The starting design is a 115-residue nanobody that sits with all three CDR loops against a largely helical surface of its target, a head-to-tail adaptor from Pseudomonadota.

Target sequence: MATLASLVERFLEQERGAANILPASSVTAQAVAAAGYYAGFADLEVPPATGEAISETTDISVSEWAEIRPLFLLYVERETALQLEATRSMGAEVFGRTSSEVGMEITQLEADYARRVFCFPVFTV

Starting nanobody: QLQLVESGGGLVQAGGSMRLSCAASRNVVKTILGWHRQAPGKQRELVAKIFLSGPAYADSVKGRFTISRDNTKNTVYLQMNSLKVEDTAVYYCAAEKPLTGPGYWGQGTQVTVSS

A model of the two together, with the target as the first chain:
């Protein structure tokens, strides 16, 4: 088990190219959002206290992080792209995928969570 | 980690009924639970799953088997009716992770259908 805060700290120390322009608070917000989305489709091993939202202090297992991390990485990439796009009119060179391109992949991945846990009318199971 | 324990297997005559139970060690309300089976010399096959929206069944068991869950007991059941000799197998409970599919398995319970 590790808190979302400690998982973000590890990410920032060890994966420098992924979010080098974002403040730590922004990266933490993406981890909280990704864990929140995951929790809509799974039972957390250590849920927040009754009435509390998922936060940076929420404990996440290794198994759970393996399920959350793909979405977290895309959320970080989208936010990074948005920040770079916001500076483009100043003549700065921008690399990587656009926020729209990443957003389409996010939509696909979020739908994968829902598809795996719900039997939708258009599916054959 | 999540542990799954099956019970309820045994010997039954063809045409008979049997109910299997699978108890989970923690809350599984949002978890896809299912039953798989493995007959001697065959690969493990899906029998039934219970999604958040409801159950799904393999064609070979539709109309004869019913999967259900009791969230207050963290337990999933498989009611098996009109049993046939070909239903003889070790039955395994499985719990699925949202993205990667079956990640947790029970130890299995033997079901033997005699003619």
């Amino acid at each position: 088990m590790a808190t979302l805060a400690s998982l973000v700290e590890r990410f920032l120390e060890q994966e420098r190219g992924a979010a080098n322009i974002l403040p730590a608070s922004s990266v933490t917000a993406q981890a909280v959002a990704a864990a929140g989305y995951y929790a809509g489709f799974a039972d957390l091993e250590v849920p927040p206290a009754t009435g509390e939202a998922i936060s940076e202090t929420t404990d996440i297992s290794v198994s759970e992080w393996a399920e959350i991390r793909p979405l977290f990485l895309l959320y970080v990439e989208r936010e990074t792209a948005l920040q770079l796009e916001a500076t483009r009119s100043m003549g700065a060179e921008v690399f990587g995928r656009t926020s729209s391109e990443v957003g389409m992949e996010i939509t696909q991945l979020e739908a994968d969570y829902a598809r795996r846990v719900f039997c939708f009318p258009v599916f054959t199971v | 980690q999540l542990q799954l324990v099956e019970s309820g297997g045994g010997l039954v005559q063809a045409g008979g009924s049997m109910r299997l139970s699978c108890a989970a060690s923690r809350n599984v309300v949002k978890t896809i639970l299912g039953w798989h089976r493995q007959a001697p010399g065959k690969q493990r096959e899906l029998v039934a799953k219970i999604f958040l929206s409801g159950p799904a069944y393999a064609d070979s068991v539709k109309g004869r088997f019913t999967i259900s869950r009791d969230n207050t007991k963290n337990t999933v059941y498989l009611q098996m009716n009109s049993l046939k000799v070909e239903d003889t197998a070790v039955y395994y409970c499985a719990a699925e992770k949202p993205l990667t599919g079956p990640g947790y398995w029970g130890q299995g319970t033997q079901v033997t259908v005699s003619s």

Numbering runs sequentially along each chain, without an antibody scheme. In CDR1, V29, K30 and T31 hydrogen-bond to target D43, while R26 forms a salt bridge with target E45. CDR2 lies against target V117, F118 and C119. In CDR3, K97 through T100 gather around target E67, and Y104 hydrogen-bonds to target S63. All structures here are computed, and each outcome is judged from the modelled interface rather than measured.

Problem. What does L99→N, in the nanobody's CDR3, do to predicted binding?

Solution. Predicted binding is reduced, so the starting design remains the running best. L99 packs against target E67, L109, D112 and Y113, and its backbone hydrogen-bonds to target E67 and R116. The variant cannot be placed reliably, leaving its contacts unknown, but a polar amide is probably a poor replacement for leucine's nonpolar surface.

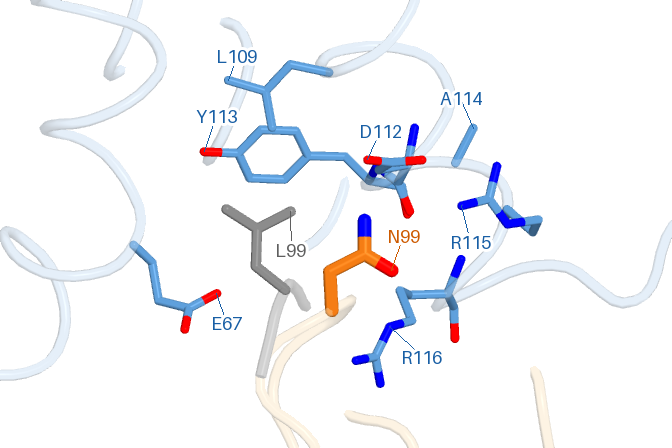
L99→N is overlaid on the earlier pose near target E67, L109 and Y113, with the old side chain gray, the new one orange and target residues blue. Only one of the repeated predictions is pictured each time, with dashes for its possible hydrogen bonds; the text follows the consensus of the predictions, so the two can differ.

Problem. How does E96→D, which shortens an acidic CDR3 side chain, fare?

Solution. It is predicted to be harmful. E96 has no steady contact with the target, and the variant has no dependable pose, so contacts do not explain the loss.

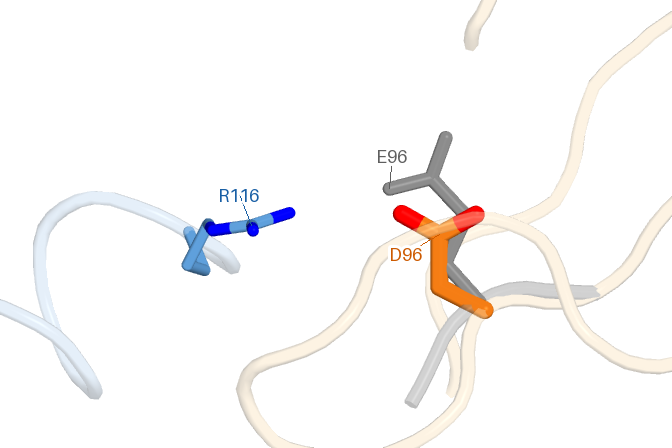
E96→D is laid onto the earlier pose, with target R116.

Problem. What follows from combining V28→I in CDR1 with T100→R in CDR3?

Solution. The pair is predicted to destabilize the complex. V28 only grazes target D43, whereas T100 hydrogen-bonds to target E67. Arginine's charge suits glutamate, but its length may not suit this spot. The new pose is uncertain, and neither substitution can be blamed separately.

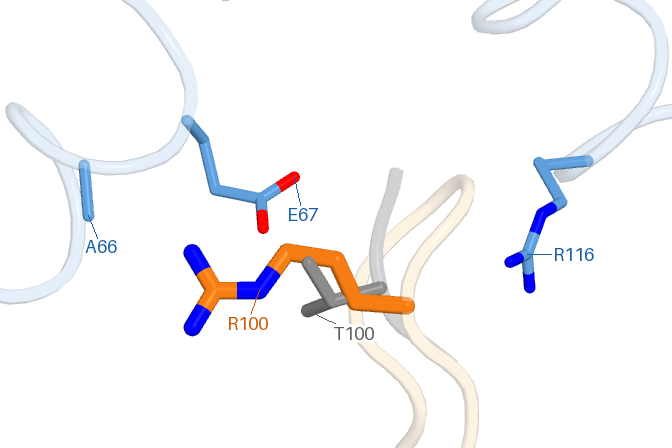
T100→R is overlaid on the earlier pose beside target A66, E67 and R116.

Problem. How does the complex respond to T31→K in CDR1?

Solution. Predicted binding is reduced. T31 hydrogen-bonds to target D43 through both backbone and side chain, while the lysine variant has no trustworthy placement. A long, positive side chain apparently cannot stand in for a short, well-placed hydroxyl, even beside an acid.

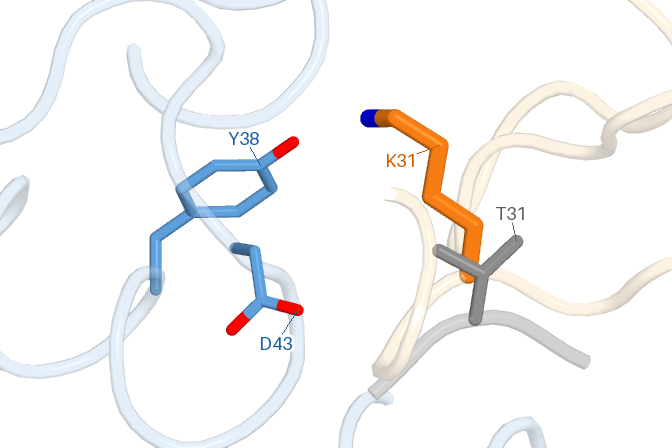
T31→K is shown with target Y38 and D43.

Problem. G103→Q adds a side chain in CDR3. What is the effect?

Solution. Predicted binding is improved, and this variant becomes the running best. G103 has no steady target contact, and Q103 merely brushes target S63. Elsewhere, binder K97 gains a salt bridge with target E45 and packing against target S63. Binder P98 trades contact with target E67 for target V117, and binder I32 loses touch with target R116. The benefit may be indirect, with the replacement of flexible glycine settling the loop differently.

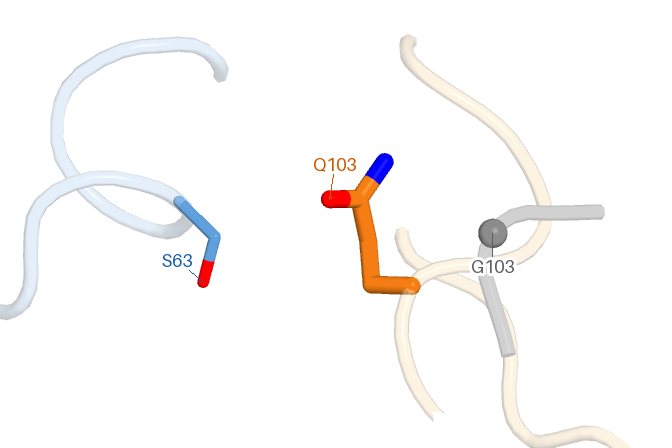
G103→Q is shown with target S63.

Problem. With Q103 carried forward, what does T31→R do?

Solution. It is predicted to destabilize the complex greatly. T31 still makes both hydrogen bonds to target D43 in the running best, and no reliable pose emerges with arginine. As with lysine, a complementary charge seems not to make up for the extra length.

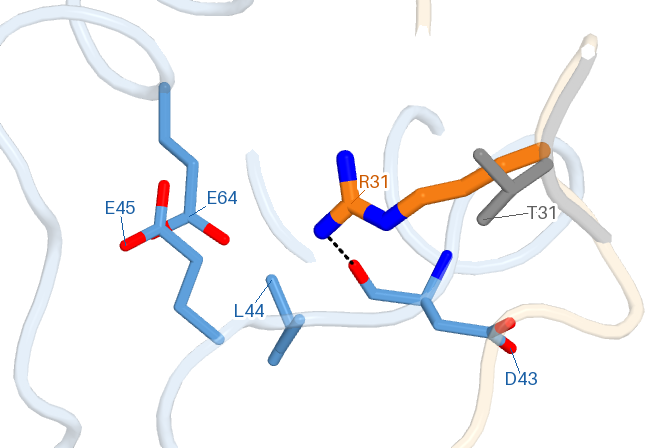
T31→R appears with target D43, L44, E45 and E64.

Problem. L99→I exchanges leucine for its isomer. How does it compare?

Solution. Predicted binding is sharply reduced. In the running best, L99 rests against target E67, D112 and Y113 and keeps its two backbone hydrogen bonds. The variant's contacts are uncertain. Isoleucine is similarly nonpolar but branches closer to the backbone, which suggests that shape matters here.

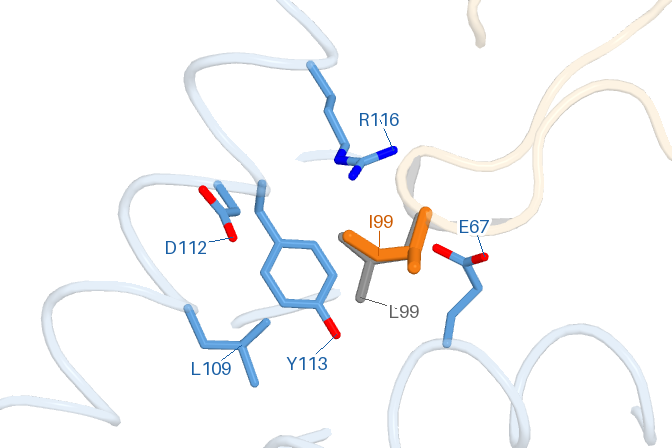
L99→I appears among target E67, L109, D112, Y113 and R116.

Problem. What happens when T31→L makes this CDR1 position nonpolar?

Solution. The substitution is predicted to be very harmful. Leucine is larger and lacks the hydroxyl that T31 offers target D43. No dependable pose results, plausibly because a hydrocarbon is a poor neighbor for that carboxylate.

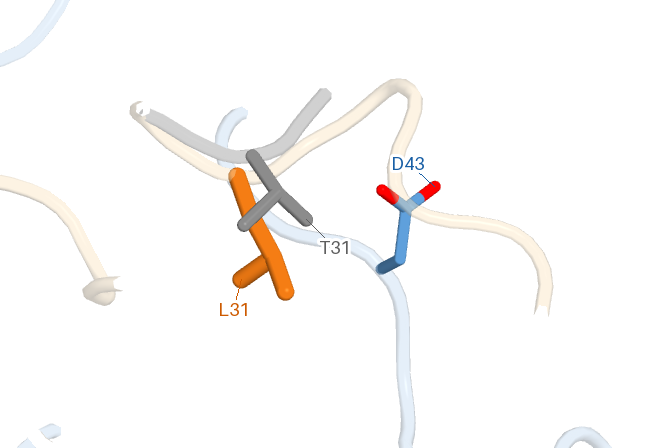
L31, from T31→L, is laid onto the earlier pose beside target D43.

Problem. How does a smaller nonpolar residue, introduced by L99→V, perform?

Solution. Predicted binding is greatly reduced, and the variant cannot be placed with confidence. Valine shares isoleucine's early branch and may also fall short of target E67, D112 and Y113, which leucine reaches.

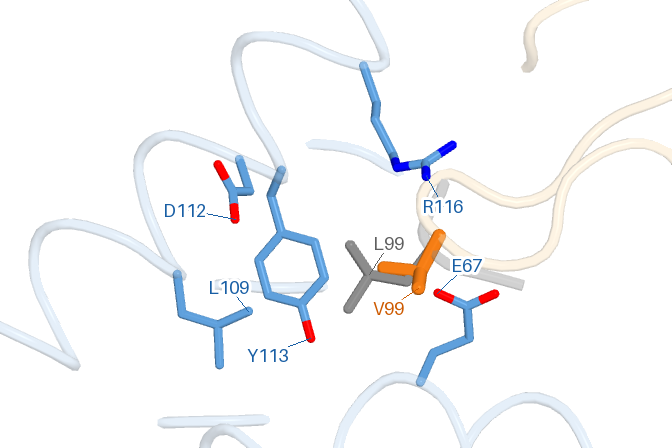
L99→V is shown with target E67, L109, D112, Y113 and R116.

Problem. What if L99→V comes together with R26→N in CDR1?

Solution. The pair is predicted to be harmful, though less so than L99→V alone. In the running best, R26 lies against target E45, and L99 against target E67, D112 and Y113. Losing leucine's fit probably accounts for the drop, but without a reliable pose, contacts cannot explain why it is milder.

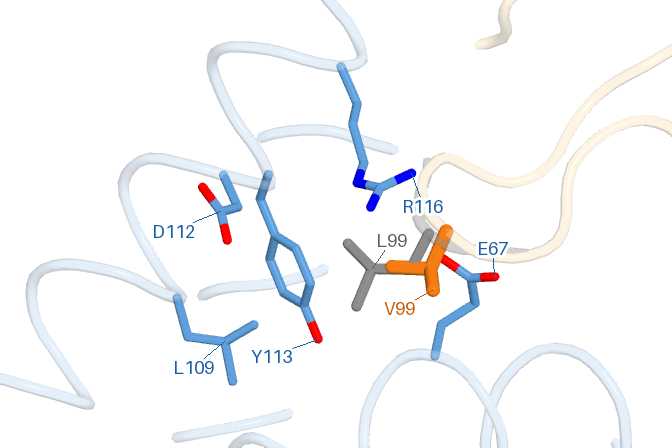
The pair's L99→V substitution appears with target E67, D112 and Y113.

Problem. What does R26→N do by itself?

Solution. It is predicted to stabilize the complex and joins Q103 in the running best. By this stage R26 only packs against target E45, without its original salt bridge. N26 instead hydrogen-bonds to that residue's backbone. A short amide may suit this target loop better than a long, flexible arginine.

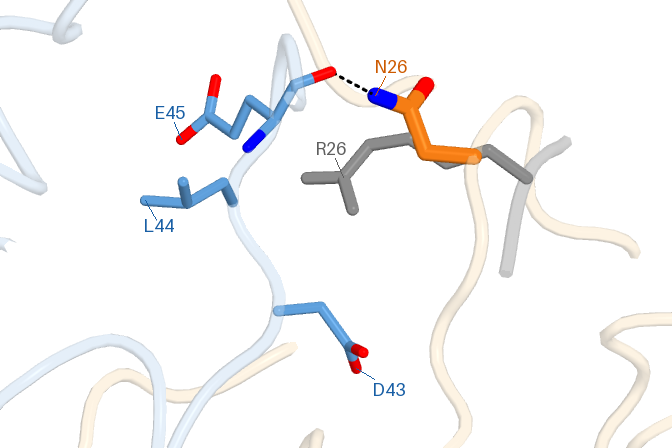
R26→N is shown with target D43, L44 and E45.

Problem. On that background, how do I32→T in CDR1 and G54→I in CDR2 fare together?

Solution. They are predicted to be helpful, and both enter the running best. I32 packs against target V117, which T32 only skims. G54 has no steady contact, whereas I54 lays a nonpolar side chain against target F118. Binder framework residue L46 also gains packing with target F120 and P121, and binder K49 gains a hydrogen bond to the backbone of target R116.

Hydrogen bonds are lost from binder N26, N27 and L52 to target E45, D43 and V117, respectively. Better coverage of the hydrophobic stretch plausibly outweighs these losses, though neither substitution can take the credit alone.

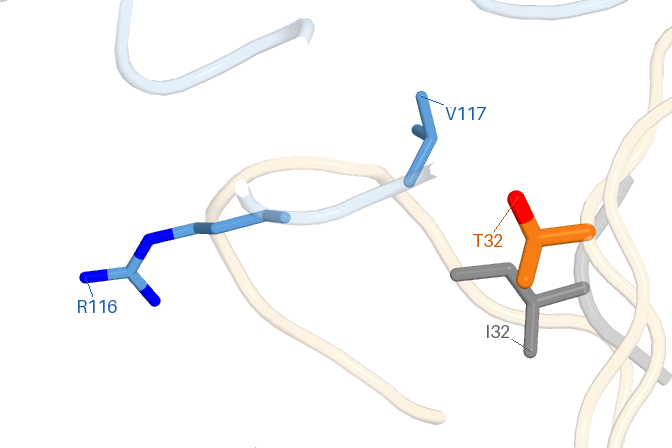
I32→T is shown with target R116 and V117.

Problem. What comes of changing two CDR3 neighbors through L99→N and T100→H?

Solution. Predicted binding is severely reduced. L99 now packs against target E67, L109, D112 and Y113, while T100 engages target E67 through packing and through backbone and side-chain hydrogen bonds. The variant's pose is unresolved. L99→N is already unfavorable alone, so histidine's share is unclear.

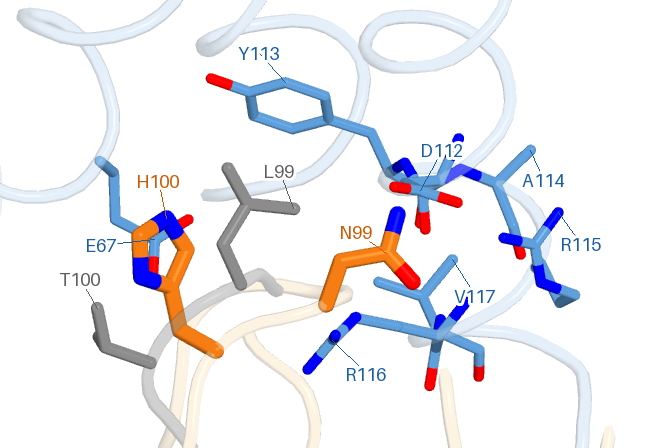
L99→N and T100→H are overlaid on the earlier pose near target E67, D112, Y113 and R116.

Problem. How does P98→W in CDR3 affect the complex?

Solution. It is predicted to destabilize it strongly. P98 nestles among target Y38, F41, A42, Y113 and V117. Tryptophan yields no convincing pose, perhaps because it overfills this space and removes proline's restraint on the loop.

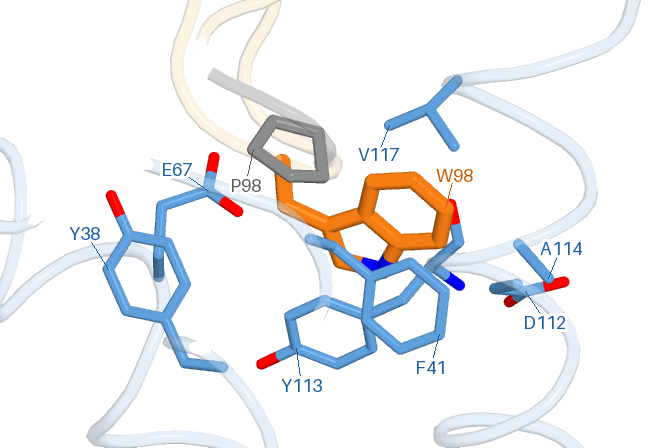
P98→W is laid onto the earlier pose among target Y38, F41, Y113 and V117.

Problem. What is the result of introducing an aromatic ring with L99→Y?

Solution. Predicted binding is reduced by a wide margin. L99 combines side-chain packing with backbone hydrogen bonds to target E67 and R116. The variant's placement is uncertain, but a broad, rigid ring may be unable to fit while those bonds hold.

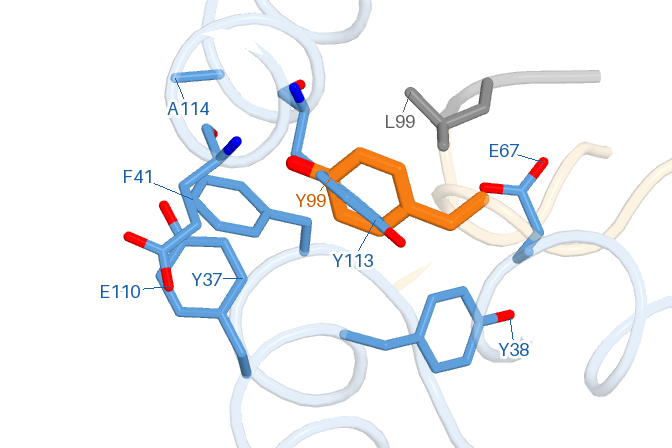
L99→Y is overlaid on the earlier pose near target Y38, F41, E67 and Y113.

Problem. T31→Y exchanges one hydroxyl-bearing residue for another. How does it fare?

Solution. It is predicted to be highly harmful, and no reliable pose is found. T31 holds its hydroxyl near the backbone, letting both bond to target D43. Tyrosine probably carries its hydroxyl too far out to do the same.

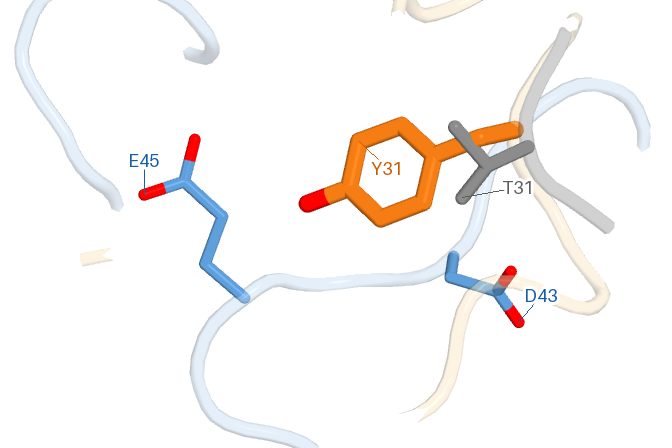
T31→Y is laid onto the earlier pose beside target D43 and E45.

Problem. What about L99→F, which supplies a ring without a hydroxyl?

Solution. Predicted binding is again greatly reduced. Leucine fits against target E67, L109, D112 and Y113, while phenylalanine's contacts cannot be established. The loss with both rings points toward size and shape, rather than tyrosine's hydroxyl alone.

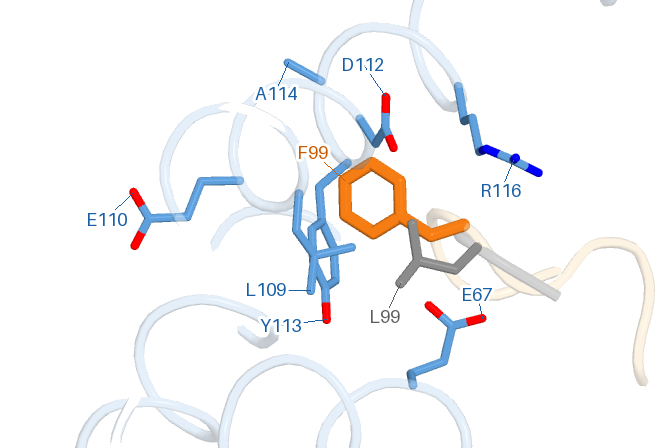
L99→F is overlaid on the earlier pose near target E67, L109, D112 and Y113.

Problem. How do T31→H and P98→L act in combination?

Solution. Together they are predicted to destabilize the complex severely. They remove the hydroxyl that bonds to target D43 and the ring that rests on target Y38, F41 and Y113. The new pose is unclear, and either substitution or both could be responsible.

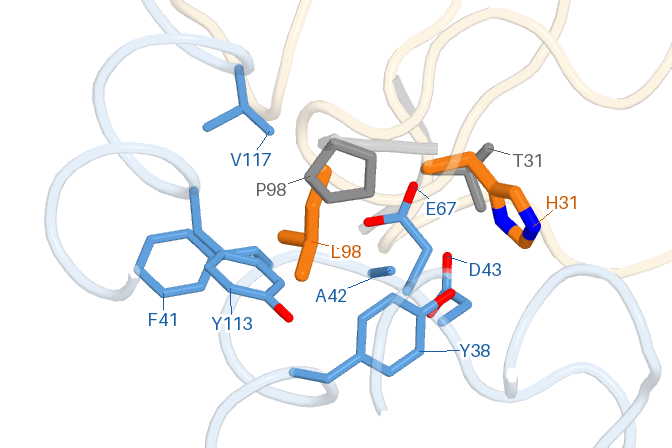
T31→H and P98→L are laid onto the earlier pose with target Y38, F41, D43 and Y113.

Problem. What happens when I54→L accompanies L99→H?

Solution. The pair is predicted to be very harmful, and the running best stands. I54 contacts target F118, and L99 the patch around target Y113, but the variant has no dependable pose. A polar ring at binder position 99 is the likelier cause, given the other results there, although I54→L is not tested alone.

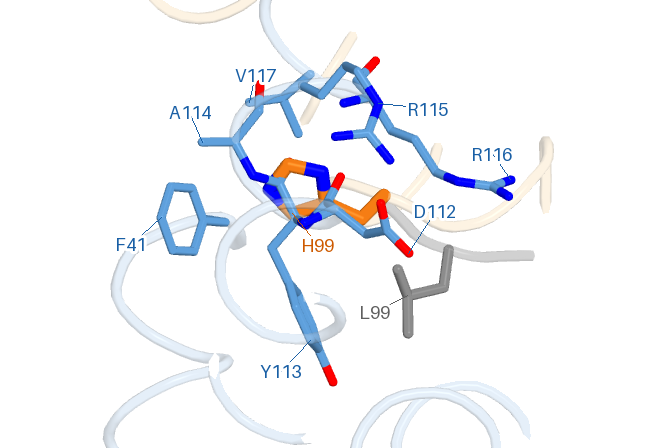
L99→H is overlaid on the earlier pose near target F41, D112, Y113 and R116.

The best design overall carries R26→N, I32→T, G54→I and G103→Q. Its predicted binding is greatly improved over the start, and its interface is modelled with confidence.

Final nanobody: QLQLVESGGGLVQAGGSMRLSCAASNNVVKTTLGWHRQAPGKQRELVAKIFLSIPAYADSVKGRFTISRDNTKNTVYLQMNSLKVEDTAVYYCAAEKPLTGPQYWGQGTQVTVSS

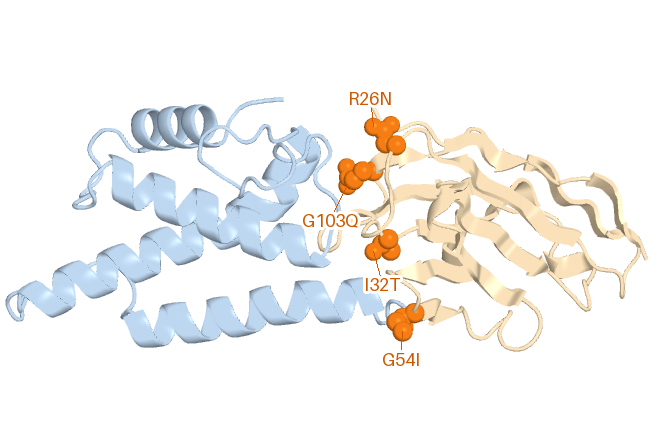
The final complex shows the target in pale blue and the binder in pale orange, with side chains that differ from the start as orange spheres.

Against this target, the predictions favor a closely fitted CDR3. Binder P98 supplies a compact ring among target Y38, F41 and Y113, and binder L99 packs against target E67, L109, D112 and Y113 while its backbone bonds to target E67 and R116. Leucine outperforms every polar, beta-branched or aromatic replacement tried. Alongside, binder T100 hydrogen-bonds to target E67, and binder K97 pairs with target E45. Glutamine is preferred to glycine at binder position 103, and glutamate to aspartate at 96, despite little direct contact.

In CDR1, the predictions favor backbone hydrogen bonds from residues 29 to 31 to target D43, with threonine's small, hydroxyl-bearing side chain at 31. Asparagine is preferred to arginine at 26, although its hydrogen bond does not persist in the final model. They also favor nonpolar cover for target V117 through P121, provided by binder L46, F51, I54, A56 and A58, with I54 and T32 supported only as a pair. The changes to avoid are larger residues at binder position 31, tryptophan at 98 and departures from leucine at 99. Nearby target acids are not reason enough to trade a short hydrogen-bonding side chain for a long, positive one.